The starting design is a 68-residue minibinder modelled against General stress protein 14 from Bacillales. The complexes are models, and every binding outcome is predicted from them rather than measured.

Target: MKTLVLVFHPDLIASRVNRRLTDEMEKQDGVTVHRVYEVYPDEKIDVSAEHRLLEQHDRIVLQFPFYWYSTPSLLKKWEDAVLTYGWAYGSKGNKLHGKELLIAVSTGAAQENYRPDGNFKYTVPELLRPFQATSNLIGTRYLEPFIVYGVMQHLSDEELEQSAKEYVAYALNPELALLAAR

Starting design: RRKKTPLDEDFEKMEEYVQEILRSPDREKRLRQFGADLDPPSAALLIQHSEDPEVKRVLQEVMEKYMQ

Modelled complex:
């Protein structure tokens, strides 16, 4: 299985959590890491290059910090530019069919905030539903997201190492569960 | 005094970390790192619940300098 990790972080070098997760995944055989903000500092996306990367991999991981209950802005730009009619969707747009889509997200606030009785009211998988809708349209298999909660409380070095190991074990597991639509 | 909740413990750990940053010789680098892992709603939540005025000021600085 070939895995492509698209990292959408506007200041990845400064990030403790997203950088550590990225570095651990990059060590693994069969993994290609694509640091989208660094590849496109002017945000001018080379669509043909992105198509070639996507076509070469079986599992696509979108890794990002959870900004405004959603993503950093370049991820949305990437979707708009890259998921084109006749390639990603439409009657002849089958290039992503059967590939797997995994969201890997970090949150500042703890999981307890992302609950009906918490400060943010909705779970993270619920807030990620636009990705699931996108996955359905482009024909990918939407996997249950990987979530690192509570980074604002400052994970210990040990906790961060464990999260990085869990990330690799999860993201490279060939038998991950699909997230059911509701 | 009220009973501590899991959320109260999360805020306490965060405040301890901010105080550690303030005593660190790498203060600015660690503030940038903290901001790079944080999101605006989470930062606003910390500011709202923090009881330490110095921590509040630091979080506001992080939001202004290292977040958008």
């Amino acid at each position: 299985m070939k895995t492509l990790v698209l990292v959408f972080h506007p200041d990845l070098i400064a990030s403790r959590v997203n950088r550590r997760l990225t570095d651990e995944m990059e060590k693994q055989d069969g993994v290609t890491v694509h640091r989208v903000y660094e590849v496109y500092p002017d945000e001018k996306i080379d669509v043909s290059a992105e198509h070639r990367l996507l076509e070469q991999h079986d599992r696509i991981v979108l890794q990002f910090p959870f900004y405004w209950y959603s993503t950093p802005s370049l991820l949305k730009k990437w979707e708009d530019a890259v998921l084109t009619y006749g390639w990603a969707y439409g009657s002849k747009g089958n290039k992503l069919h059967g590939k797997e889509l995994l969201i890997a997200v970090s949150t500042g606030a703890a999981q307890e905030n992302y609950r009906p009785d918490g400060n943010f009211k909705y779970t993270v998988p619920e807030l990620l539903r636009p990705f699931q809708a996108t996955s359905n349209l482009i024909g990918t298999r939407y996997l249950e997201p990987f979530i690192v909660y509570g980074v604002m409380q400052h994970l210990s070095d040990e906790e961060l190492e464990q999260s990085a190991k869990e990330y690799v074990a999860y993201a490279l597991n060939p038998e991950l569960a699909l997230l059911a639509a509701r | 005094r009220r009973k501590k909740t899991p959320l109260d413990e999360d805020f306490e750990k965060m405040e301890e970390y901010v105080q550690e940053i303030l005593r660190s010789p790498d203060r600015e680098k660690r503030l940038r790192q903290f901001g790079a892992d944080l999101d605006p709603p989470s930062a606003a939540l910390l500011i709202q619940h923090s009881e330490d005025p110095e921590v509040k000021r630091v979080l506001q600085e992080v939001m202004e300098k290292y977040m958008q």

Three binder helices meet the target. The first lies along target Glu112 and the stretch from Met152 to His154. The second rests against target His9, Asp11 and Ala14 to Val17. A short loop leads into the third, which faces target Gly108, Ala109 and an aromatic patch of Tyr67, Trp68, Tyr69 and Phe120. Each mutant is made from the running best, initially this design, and compared with it.

## Mutant 1: positions 10 and 33

Tyrosine goes in place of Asp10, which sits near the like charge of target Glu112, and glutamate in place of Gln33, which rests against target Arg16. Computed binding goes down, and the starting design is kept. The mutant cannot be placed reliably on the target, so it is unclear why two seemingly sensible charge changes bring no gain.

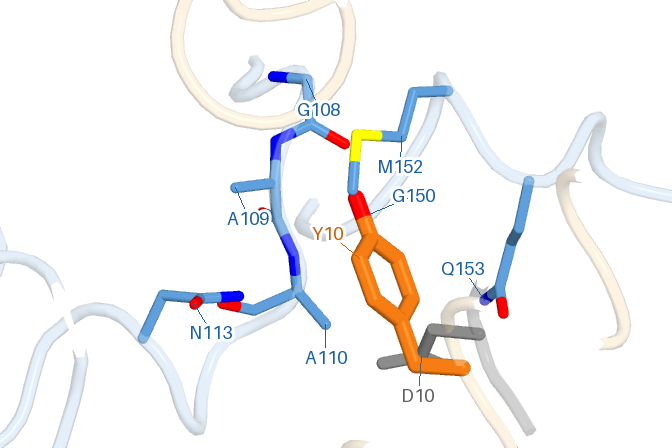
Tyrosine (orange) in place of Asp10 (gray), with the mutant laid onto the earlier design's pose, near target Ala109, Ala110, Asn113 and Gln153 (blue). Throughout, dashed lines are the polar contacts of just the one model drawn; the text goes by what most predictions agree on, which may be fewer bonds.

## Mutant 2: positions 37 and 45

This mutant has glutamate in place of Asp37 and glutamine in place of Leu45. Asp37 hydrogen-bonds to target Ser15 and the backbone of Arg16 and Val17, while Leu45 lies against target Asn119 and Phe120. The pair sends computed binding down and is discarded. The binding mode becomes uncertain. Glutamate may be too long for the backbone site, though either mutation could be responsible.

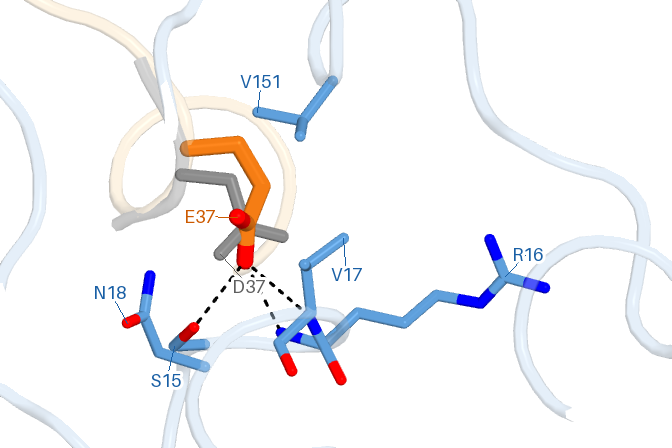
Glutamate in place of Asp37, beside target Ser15, Arg16 and Val17.

## Mutant 3: positions 14 and 32

Isoleucine stands in place of Met14, which contacts target Met152 and Gln153, and phenylalanine in place of Arg32, which touches target Ala14 and forms a salt bridge with target Asp11. Computed binding goes down sharply, and neither is kept. No dependable complex emerges. Phenylalanine cannot make the salt bridge, and branched isoleucine may fit less easily than flexible methionine.

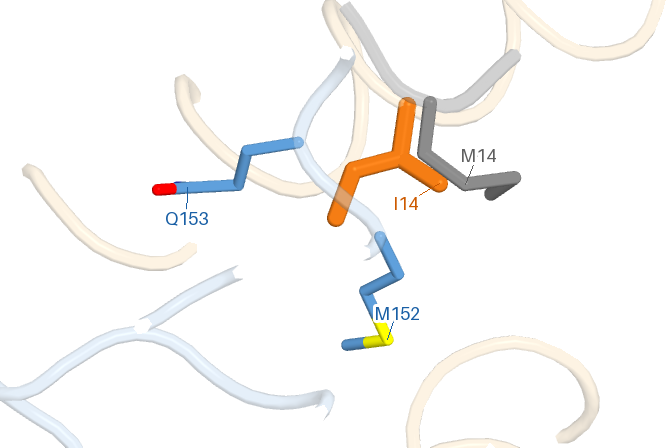
Isoleucine in place of Met14, near target Met152 and Gln153.

## Mutant 4: positions 17 and 36

Arginine appears both in place of Tyr17, which hydrogen-bonds to target His154, and in place of Ala36, which nestles against target Ala14 and Ser15 and bonds to His9 through its backbone. Computed binding goes far down, so the starting design stays. The model settles on no clear arrangement. Crowding at position 36 is plausible, but is not tested separately.

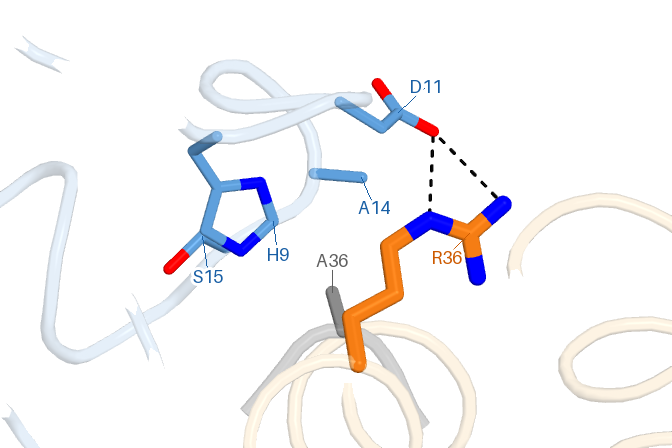
Arginine in place of Ala36, near target His9, Asp11, Ala14 and Ser15.

## Mutant 5: positions 13 and 32

Here arginine is in place of Lys13, which grazes target Gln153, and lysine in place of Arg32, the partner of target Asp11. Computed binding holds about level, and the mutant is set aside. Lys32 preserves the salt bridge, suggesting that either positive residue serves. Arg13 packs against target Gln153, bonds to the His154 backbone and pairs with Glu159. Binder Tyr17, however, loses its hydrogen bond to target His154, perhaps cancelling the gain.

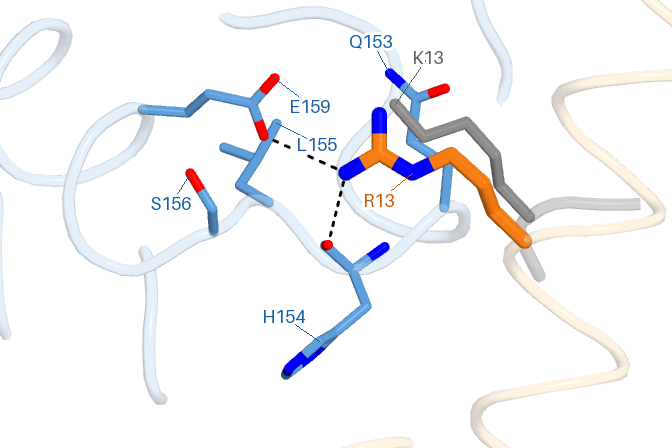
Arginine in place of Lys13, near target Gln153, His154 and Glu159.

## Mutant 6: positions 7 and 38

The mutations are valine in place of Leu7, which touches target Glu112, and glycine in place of Leu38, a loop residue lying on target Met152. Computed binding goes up substantially, making this the running best. Val7 reaches target Asn113 as well as Glu112, while Gly38 makes only glancing contact. Binder Phe11 leaves target Met152. Binder Asp10 escapes the charge of target Glu112, settles against Ala109 and Ala110, and hydrogen-bonds to the Ala110 backbone. Less bulk may let the first helix seat better, although neither mutation can be credited alone.

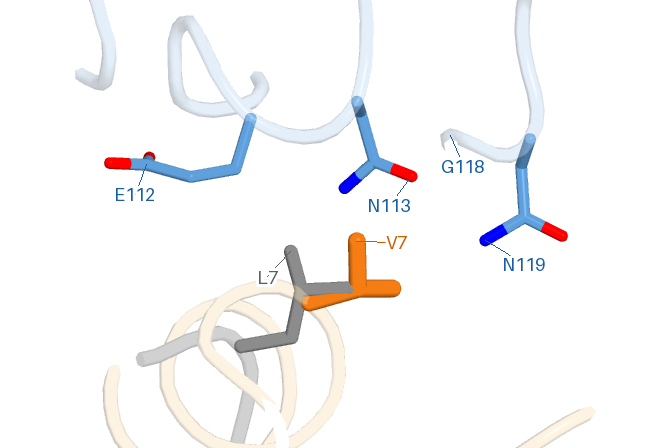
Valine in place of Leu7, near target Glu112 and Asn113.

## Mutant 7: positions 37 and 42

Asparagine goes in place of Asp37, which grips target Ser15 to Val17, and aspartate in place of Ser42, which touches target Gly108, Ala109 and Met152 and bonds to the Ala109 backbone. Computed binding goes down steeply, and mutant 6 stands. The position of the binder is no longer well defined. A neutral amide may suit the backbone NH groups less than a carboxylate, and Asp42 may force charge into a tight space.

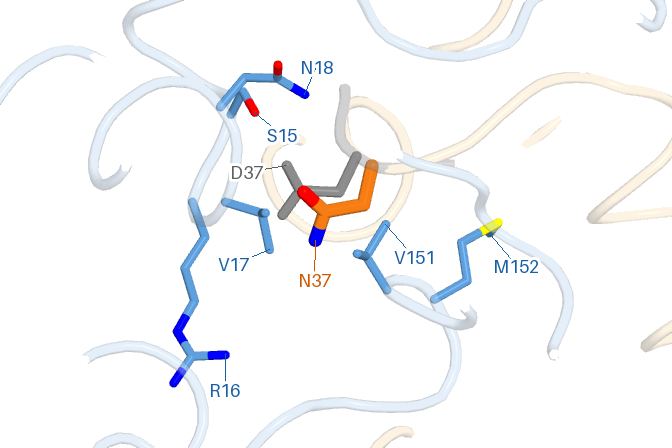
Asparagine in place of Asp37, beside target Ser15, Arg16 and Val17.

## Mutant 8: position 41

The sole mutation is glutamine in place of Pro41, which sits against target Trp68, Tyr69 and Phe120. Computed binding goes up, and Gln41 joins Val7 and Gly38 in the running best. Glutamine retains the aromatic contacts and adds hydrogen bonds to target Tyr114 and the backbone of Phe66 and Trp68. Its amide probably satisfies polar groups among the rings that proline's side chain cannot.

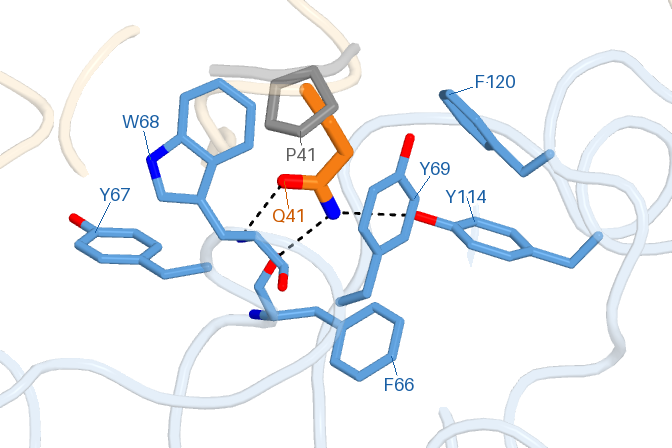
Glutamine in place of Pro41, among target Phe66, Trp68, Tyr69, Tyr114 and Phe120.

## Mutant 9: positions 11 and 39

This mutant carries aspartate in place of Phe11, now resting on target Asn113, and serine in place of Asp39, which contacts target Tyr67 and bonds to the Gly108 backbone. With both, computed binding goes down heavily, and they are dropped. Binder Asp11 finds no lasting partner, and Ser39 only brushes the target. Losing the loop's backbone hydrogen bond is a likely contributor.

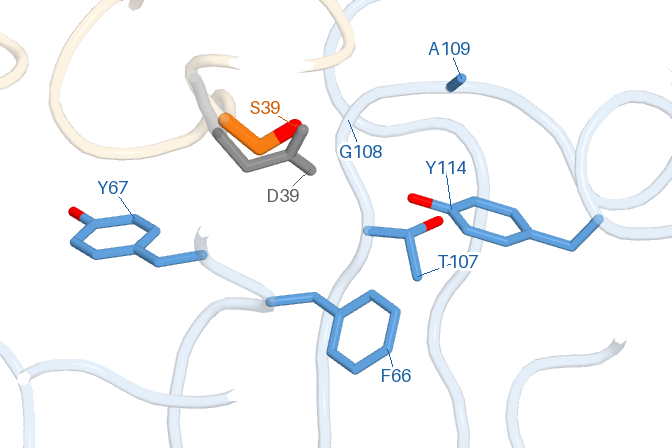
Serine in place of Asp39, near target Phe66, Tyr67 and Gly108.

## Mutant 10: position 11

Lysine is tried in place of Phe11, the neighbour of target Asn113. Computed binding scarcely moves, and phenylalanine stays. Lys11 merely skims target Asn119, so the ring appears dispensable. This points toward Ser39 as the cause in mutant 9, though a negative charge at position 11 could also hurt.

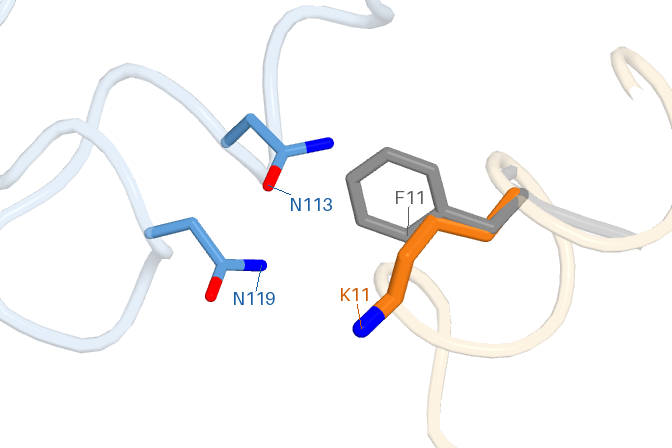
Lysine in place of Phe11, near target Asn113 and Asn119.

## Mutant 11: position 13

Arginine in place of Lys13, which now packs against target Gln153, is tested alone. Computed binding is essentially unchanged, as is the running best. Arg13 adds a hydrogen bond to target Gln153, and binder Phe11 shifts from target Asn113 to Asn119. The new bond may do little more than replace one with water.

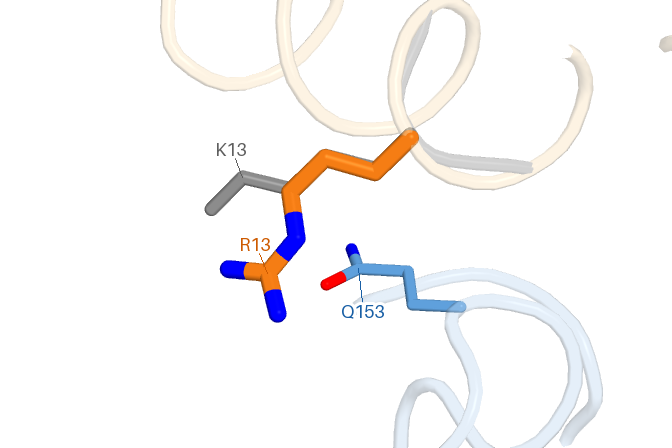
Arginine in place of Lys13, beside target Gln153.

## Mutant 12: positions 17 and 45

Glutamate goes in place of Tyr17, the partner of target His154, and in place of Leu45, which lies on target Asn119 and Phe120. Computed binding stays about the same, and the pair is not adopted. Both glutamates reproduce the earlier contacts, including the hydrogen bond. These sites seem tolerant, which hints that positions 37 and 36 mattered more in mutants 2 and 4, although the substitutions differ.

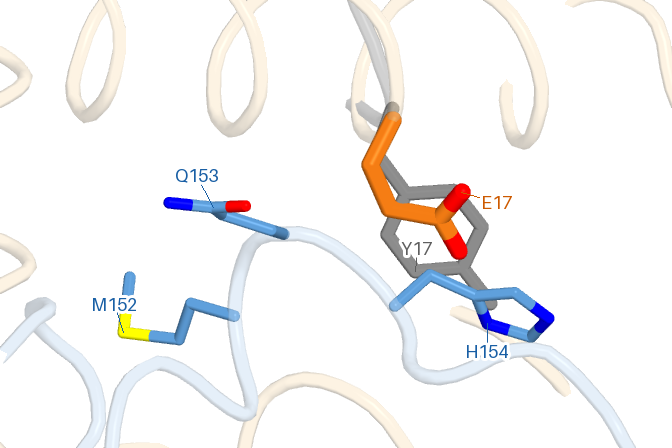
Glutamate in place of Tyr17, near target Gln153 and His154.

## Mutant 13: position 43

Leucine is put in place of Ala43, which only just reaches target Met152. No real change in computed binding follows, and alanine is retained. Leu43 does pack against the methionine, but the contacts do not explain why this brings no benefit.

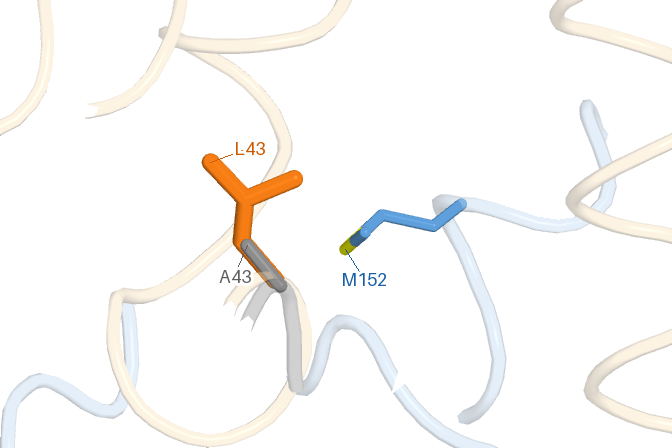
Leucine in place of Ala43, beside target Met152.

## Mutant 14: positions 7 and 41

Leucine returns in place of Val7, which touches target Glu112 and Asn113, and proline in place of Gln41, which hydrogen-bonds within the aromatic patch. Computed binding goes down, so mutant 8 remains the running best. Leu7 keeps both contacts, whereas Pro41 keeps only the packing. Binder Asp10, Phe11 and Pro40 also lose some contact. Given mutant 8, the missing glutamine bonds probably explain at least part of the decline.

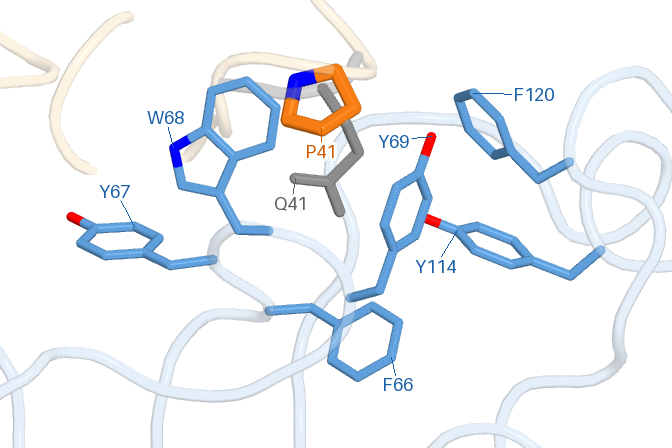
Proline in place of Gln41, among target Phe66, Trp68, Tyr69, Tyr114 and Phe120.

## Mutant 15: positions 10 and 42

Valine stands in place of Asp10, which now hydrogen-bonds to target Asn113, Gln153 and the Ala110 backbone, and glycine in place of Ser42, which bonds to the backbone of target Ala109. Computed binding goes down by a wide margin, and the mutant is rejected. Val10 only rests on target Ala110, Gly42 hardly meets the target, and binder Pro6, Val7 and Phe11 lose contacts. Removing two polar anchors together probably loosens the fit.

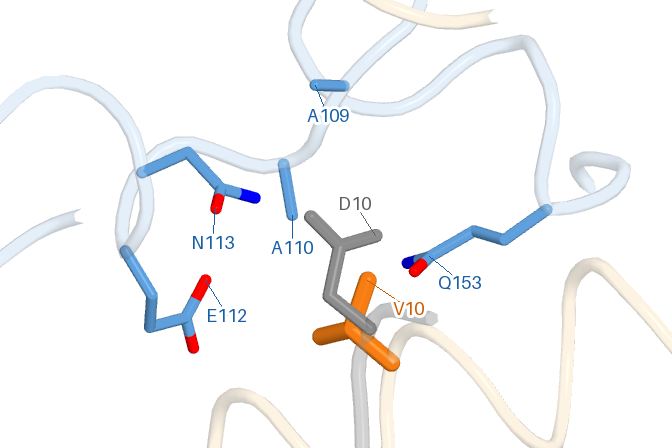
Valine in place of Asp10, near target Ala109, Ala110, Asn113 and Gln153.

## What the predictions favor

The best design overall is mutant 8, carrying Val7, Gly38 and Gln41. Its modelled interface is confident, and its computed binding is far above that of the start.

Final design: RRKKTPVDEDFEKMEEYVQEILRSPDREKRLRQFGADGDPQSAALLIQHSEDPEVKRVLQEVMEKYMQ

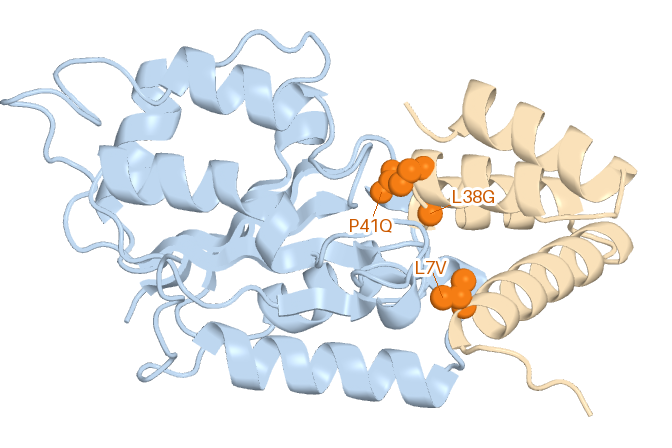
The final complex, with the target pale blue, the binder pale orange and the side chains that differ from the start as orange spheres.

The predictions favor polar side chains that bond to the target's backbone. The clearest case is glutamine at binder position 41, within the aromatic patch. Asp10, Asp37, Asp39 and Ser42 appear to anchor the binder to target Ser15 to Val17 and Gly108 to Ala110, though each was changed only alongside another residue. The models also favor valine at 7 together with glycine at 38, and support keeping methionine at 14, a positive residue at 32 and a small one at 36.

Binder positions 11, 13, 17, 43 and 45 accept some substitutions without predicted gain. The changes to avoid, on this evidence, are altering the length or charge of the polar anchors, stripping their hydrogen bonds, adding bulk at 36 and removing the charge that faces target Asp11.